# Side-chain swaps in a minibinder designed against a cupin domain protein

The target was a cupin domain protein from Gammaproteobacteria: MSINKIASALSELPEIWSERVHEYDLVLGIFDGSGYNLTFMNAGDRNVKHHHETYDAKLCFISGRGKVLIGDYFLEFNDGTTINVPKKTVHQIVCETDTLMLTIQNPATTFSDKGWKDIVFDEPLF

The starting design was a three-helix minibinder of 93 residues: MFSVIEKFLKKVIEIVKGFPDLSPEEKKEKKKQIEKIIKQAEALEKALKEYKEKAKKHADDPDMKLAYEVLKKFLKELEEALKEFKKIKKEAD

Predicted structure:
């Protein structure tokens, strides 16, 4: 069962999953100065190309297959892959399969009901 | 407590507020809302148990070990919250 479909089913609860820019995020909390999210994406989807001004991101792919576009090149991912995305680096996650990752923001960032506080989009929203 | 689990608990508690003053029909509607929350949380628990095991398989990597430990802790808290939701629903009868 897709985790993203579970997020849709929970729409009557406090916002547990937010569908933003083609990903669903569950904010876990801040530990030792870093922020922790679970992030889910549907098979065949991609998030909006973007960057962050203030934090480095670590993408810990628990399940899935695809690629991360970083600047002018891409890195393939599968189960167990970890990828570092430095601050101010344009990136995009492109999923072949349903994908679950733990994402770690260092230093911690703020996530609101209107989305990521530190996000700069590098292509039009779709 | 993970903030998302705290939000679940607060919603369930808010639903049962005022139960002594509710009509039988209003109580029935509120109980349906709690049951829906329980079923949704159970579905989440089932899905994340599978992904916890996937993370465990890659725990040689310190970052994947952290992902496993985070999922394990989250699932423990979700299971305890589910017990509390069922107790609240039962006591609201």
């Amino acid at each position: 069962m897709s985790i993203n479909k579970i997020a849709s089913a929970l729409s009557e609860l406090p916002e547990i999953w937010s569908e933003r820019v083609h990903e669903y995020d569950l904010v876990l909390g801040i530990f030792d100065g870093s922020g922790y999210n679970l992030t889910f994406m549907n098979a065949g989807d991609r998030n909006v190309k973007h960057h962050h001004e203030t934090y480095d991101a670590k993408l810990c792919f628990i399940s899935g297959r695809g690629k991360v576009l970083i600047g002018d090149y891409f890195l393939e991912f599968n189960d167990g892959t970890t990828i570092n995305v430095p601050k101010k680096t344009v990136h995009q996650i492109v999923c072949e399969t349903d994908t679950l990752m733990l994402t770690i923001q260092n230093p911690a960032t703020t996530f609101s009901d209107k989305g990521w506080k530190d996000i700069v989009f590098d292509e039009p929203l779709f | 407590m993970f903030s998302v689990i705290e939000k679940f608990l607060k919603k369930v508690i808010e639903i049962v507020k005022g139960f002594p003053d509710l009509s039988p029909e209003e109580k029935k509607e509120k109980k349906k809302q709690i049951e829906k929350i329980i079923k949704q949380a159970e579905a989440l628990e089932k899905a994340l148990k599978e992904y916890k095991e996937k993370a465990k398989k890659h725990a040689d990597d310190p970052d994947m070990k952290l992902a496993y430990e985070v999922l394990k802790k989250f699932l423990k808290e979700l299971e305890e919250a589910l017990k509390e939701f069922k107790k609240i629903k039962k006591e609201a009868d």

The site centred on hydrophobic strand residues of the target, including L28, L38, I62 and L102, which lay against binder helix 3. Helix 2 ran along target I3, I6 and A9 and reached S63 and D79, while helix 1 met the target stretch from E12 to I16.

All structures, and all gains, losses and neutral effects, were computed rather than measured. Each mutant was made from, and compared with, the baseline, meaning the best design up to that point. Swaps always refer to the binder.

1. I37P+D61T altered a helix 2 residue with no stable target contact and a loop aspartate that grazed target G80 and T82. Predicted affinity was essentially unchanged, and the starting design remained the baseline. Neither new residue engaged the target, while binder M64 lost target T82 and binder L71 lost target L38. Proline usually strains a helix, but the pair showed no net cost.

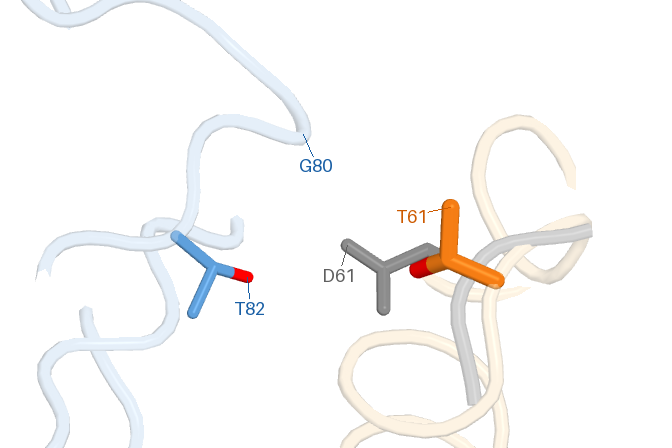
D61T beside target G80 and T82, with the old side chain gray, the new one orange and target residues blue. Here and below, any dashes link polar atoms that lie close in one sampled model; the text goes by what most predictions agree on, which may be fewer bonds.

2. F2Y+V4S replaced a loop phenylalanine resting on target L28 and a helix 1 valine against target I16 and L26. The calculation disfavored the pair. Y2 moved to target V27 and F111, while S4 kept target L26 and formed a backbone hydrogen bond with V27. Lost hydrophobic packing may have outweighed the new contacts, although neither swap could be blamed alone.

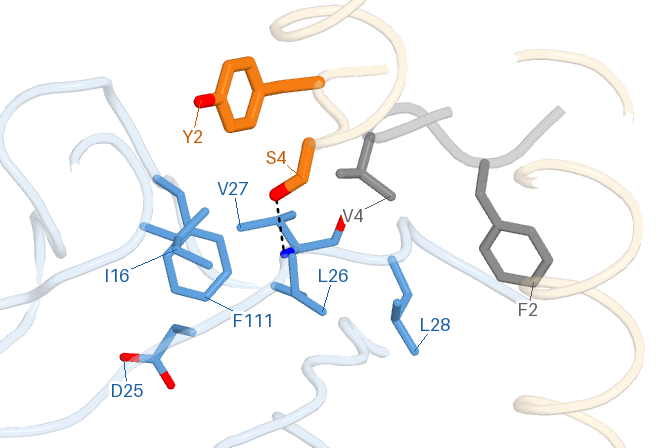
V4S and F2Y with target I16, L26, V27, L28 and F111.

3. A55Y enlarged a helix 2 alanine that only just reached target I62. It was expected to reduce affinity greatly. The tyrosine packed against I62, but binder L71 lost target L38, suggesting that a ring was too bulky here and disturbed the fit nearby.

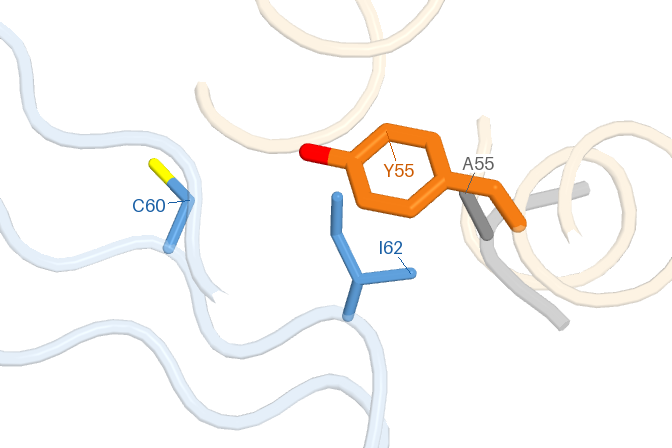
A55Y next to target C60 and I62.

4. D63F replaced a helix 3 aspartate that touched target T82 and formed a salt bridge with target K58. The calculation was indifferent, and the swap was not kept. The ring lay against target K58 and I104, so nonpolar contact probably made up for the lost charge pair.

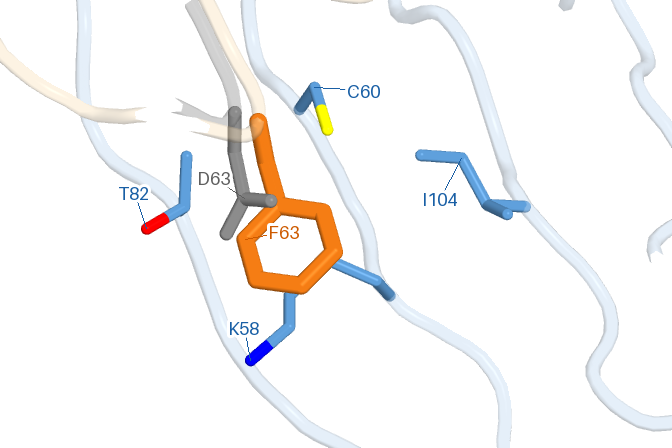
D63F among target K58, T82 and I104.

5. K36Y+D61S changed the helix 2 lysine salt-bridged to target E12, along with the aspartate near target G80 and T82. No appreciable change in affinity was expected, and the baseline stood. Y36 still leaned on E12 without a salt bridge, and S61 made no lasting contact. The lysine's charge thus appeared dispensable, at least in this combination.

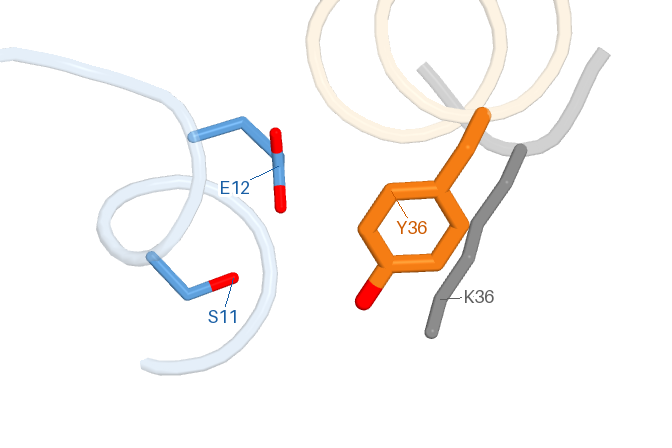
K36Y beside target S11 and E12.

6. S3N swapped a loop serine that brushed target V27 and L28. The computed effect was neutral, so serine stayed. N3 formed a backbone-to-backbone hydrogen bond with target L28, and binder K7 bonded to the backbone of target E15. Such bonds may have gained little because they replaced bonds to water.

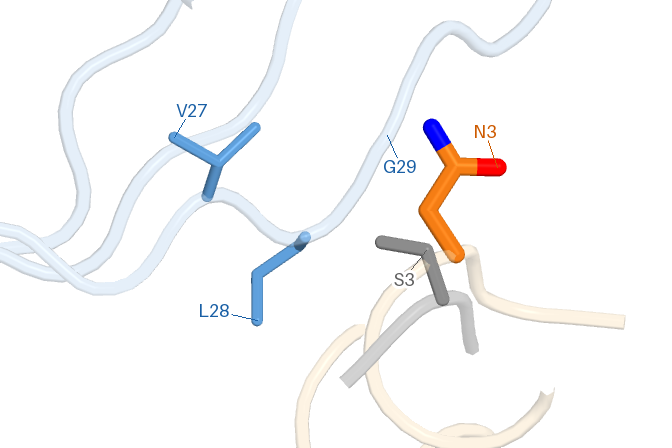
S3N alongside target V27, L28 and G29.

7. S3A+M64R changed the same serine and a helix 3 methionine nestled among target C60, F61, I62, G80 and T82. This mutant was strongly disfavored by the calculation. A3 made the same backbone bond as N3 had, whereas R64 retained only target G80, hydrogen bonding to its backbone. Placing a charge on this largely nonpolar patch was the likelier cause, though it was not tested alone.

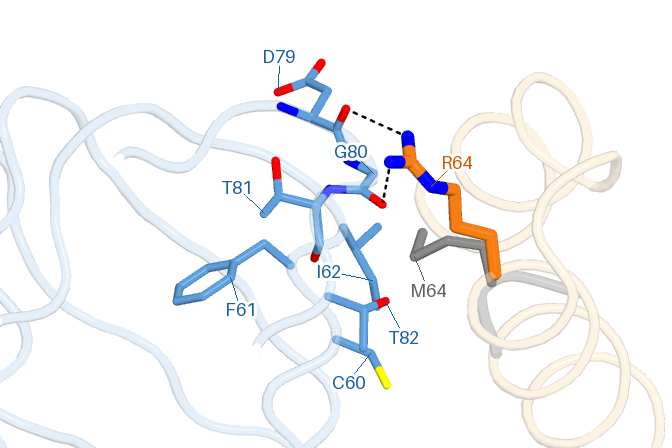
M64R with target C60, F61, I62, G80 and T82.

8. K36R exchanged the lysine paired with target E12 for another positive residue. The swap was expected to enhance affinity, and this mutant became the baseline. Arginine showed the same packing and salt bridge, so the contacts did not explain the gain. Its longer reach and broad guanidinium group may have met the carboxylate better than lysine or tyrosine could.

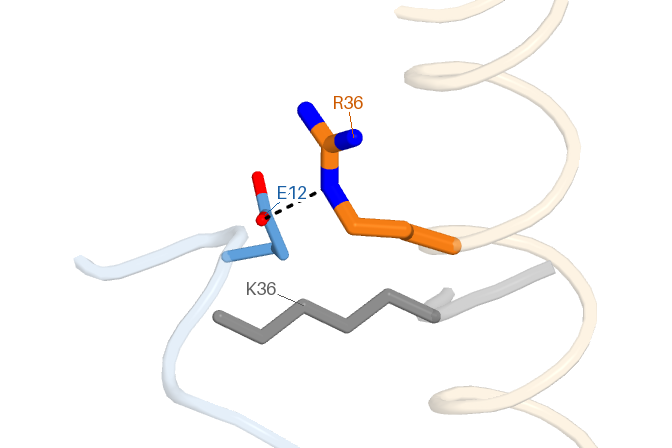
K36R facing target E12.

9. L48Y+K54M altered a helix 2 leucine on target L38 and a lysine that hydrogen bonded to target S63 and formed a salt bridge with D79. A large reduction in affinity was predicted. Y48 reached target L26 as well as L38, but M54 merely rested on S63, and binder Y51 lost target I62 and S63. Crowding by the new ring, loss of the polar links, or both could have been responsible.

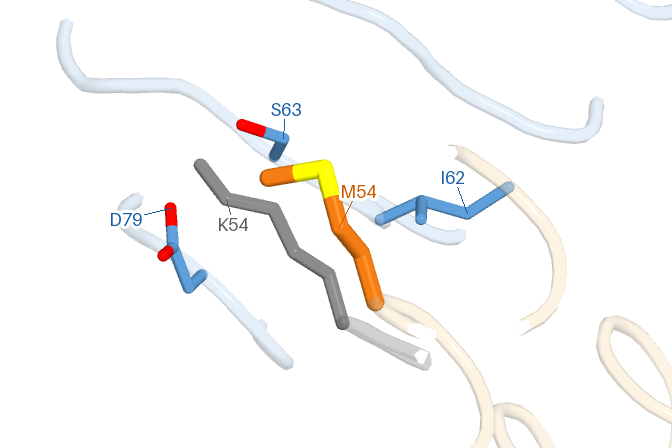
K54M near target I62, S63 and D79.

10. F2N+E6D replaced the phenylalanine, which now lay on target L28 and F31, and a helix 1 glutamate with no persistent target contact. The calculation favored the pair, and both swaps joined K36R in the baseline. N2 only skimmed target V27 and F111 to D113, and D6 stayed off the interface. Binder S3 lost its backbone bond to target L28, but binder V4 gained one to V27, and binder M1 and L66 gained packing on target G29 and Y36, respectively. A smaller residue 2 may have let the N-terminus settle along the target strand, though E6D could also have contributed.

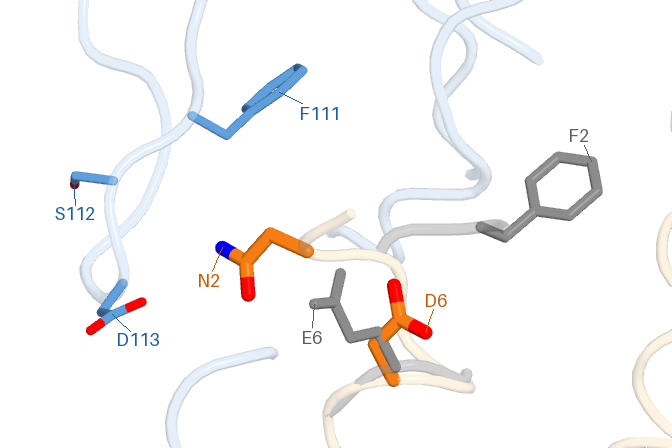
F2N and E6D with target F111, S112 and D113, the old binder superposed on the new pose.

11. V4L lengthened the valine that sat on target L26 and shared a backbone bond with V27. Affinity was expected to fall sharply. Leucine touched target I16 and L26 but gave up that bond, while binder Q40 lost its bond to target A9 and binder V70 lost target L102. Taken with the earlier serine mutant, this suggested a position suited to a compact hydrophobic residue.

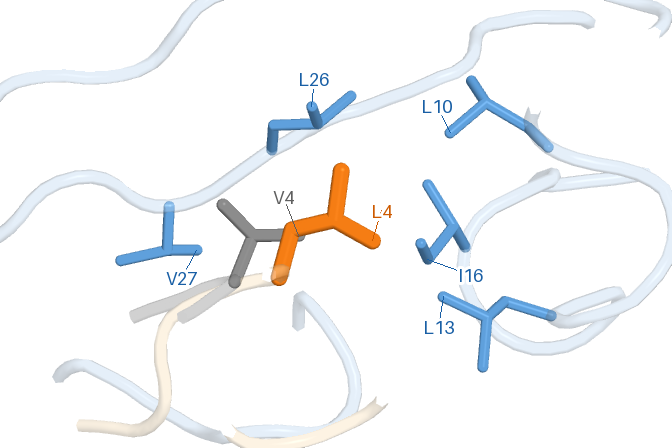
V4L among target I16, L26 and V27.

12. F74R put arginine in place of the helix 3 phenylalanine covering target L28. The calculation disfavored it heavily. The mutant could not be placed reliably on the target, so its contacts were unknown. A charged group was presumably a poor partner for the leucine.

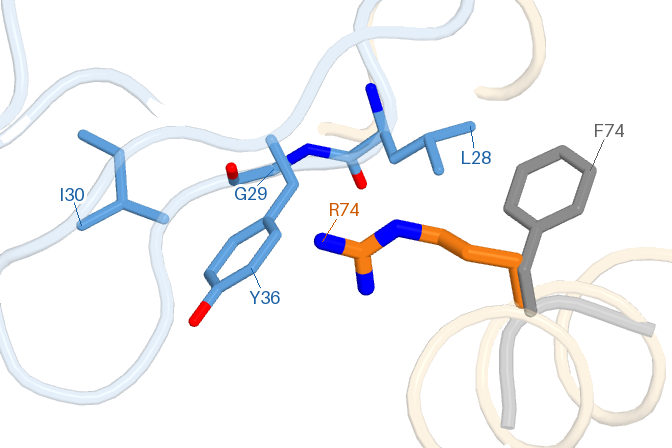
F74R near target L28, G29 and Y36, the mutant superposed on the earlier design's pose.

13. K7N shortened a helix 1 lysine in marginal contact with target L13, E15 and D113. It was expected to reduce affinity. Asparagine kept only a faint contact with D113. Such light contacts explained little, but the lysine may have offered longer-range attraction to the acidic target residues.

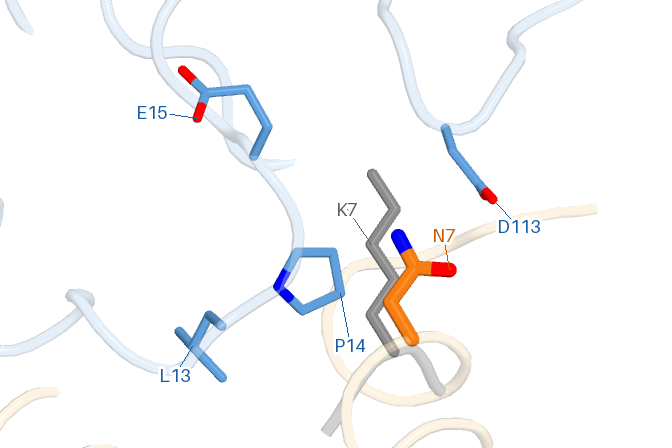
K7N with target L13, P14, E15 and D113.

14. Q40G+L66Q removed a helix 2 glutamine hydrogen bonded to target A9, S11 and E12, and a helix 3 leucine against target Y36 and I104. Predicted affinity dropped steeply. G40 scarcely reached A9, Q66 hydrogen bonded to Y36 but left I104, and the binder shifted, losing the bond from its V4 to target V27. Missing hydrogen bonds, glycine's flexibility and reduced hydrophobic packing were all plausible causes that could not be separated.

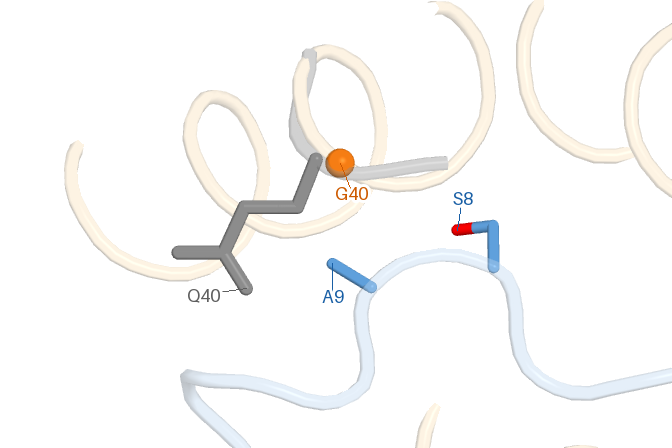
Q40G beside target S8 and A9, the old binder superposed on the new pose.

15. Y51A+M64F changed the helix 2 tyrosine spanning target I3, I62, S63 and L100, and the methionine on target C60, I62, G80 and T82. The pair was disfavored by the calculation. A51 made only glancing contacts, whereas F64 covered much of the methionine's patch. The space left by the tyrosine seemed the likelier cost, although the rigid new ring may also have disturbed the fit.

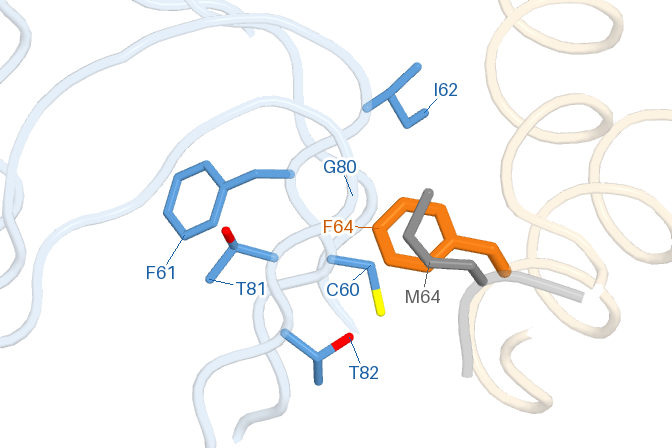
M64F against target C60, F61, I62, G80 and T81.

16. L48K+D61E replaced the leucine on target L38 and the loop aspartate, which by now hydrogen bonded to target T82. The swaps were expected to reduce affinity severely. No trustworthy arrangement of the complex emerged, leaving the new contacts unknown. Burying a lysine against L38 was a likely penalty, but an effect of the longer glutamate could not be excluded.

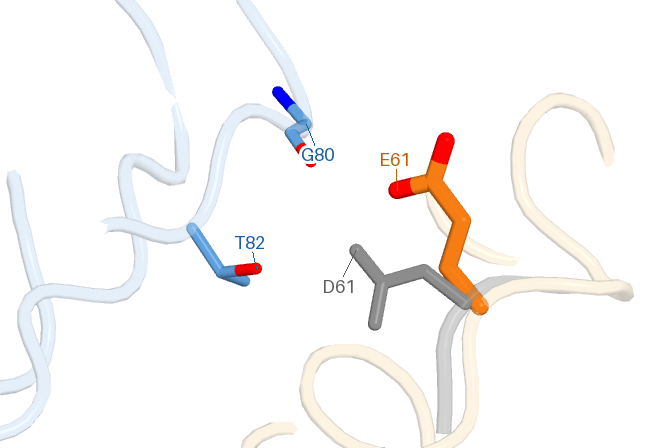
D61E near target G80 and T82.

The best design overall was mutant 10, which carried F2N+E6D+K36R. It was expected to bind more tightly than the starting design, and its interface was predicted with confidence.

Its sequence was: MNSVIDKFLKKVIEIVKGFPDLSPEEKKEKKKQIERIIKQAEALEKALKEYKEKAKKHADDPDMKLAYEVLKKFLKELEEALKEFKKIKKEAD

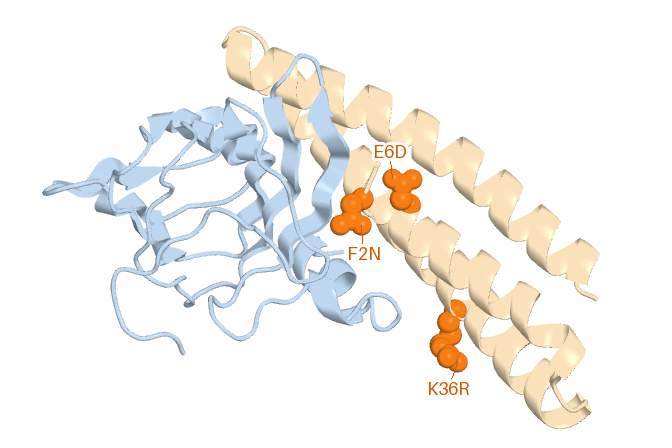
The final complex, with the target pale blue, the binder pale orange and the side chains that differ from the start as orange spheres.

The predictions favored a binder that covered the target's strands with hydrophobic side chains of fitting size: a compact valine at position 4, leucine at 48 and 66, methionine at 64, and aromatic rings at 51 and 74, with a small residue at 55. Around this core they favored arginine at 36 facing target E12, lysine at 7, glutamine at 40 bonding to the target's A9 to E12 segment, and lysine at 54 beside target S63 and D79. Asparagine at 2 with aspartate at 6 was also preferred, accompanied by backbone pairing between binder V4 and target V27. The evidence for binder positions 2, 6, 40, 48, 51, 54, 64 and 66 came only from paired swaps and was less certain, while positions 3 and 63 tolerated change. The calculations argued against placing charge on the hydrophobic patches, adding bulk at 4 or 55, and removing the polar side chains at 40 and 54.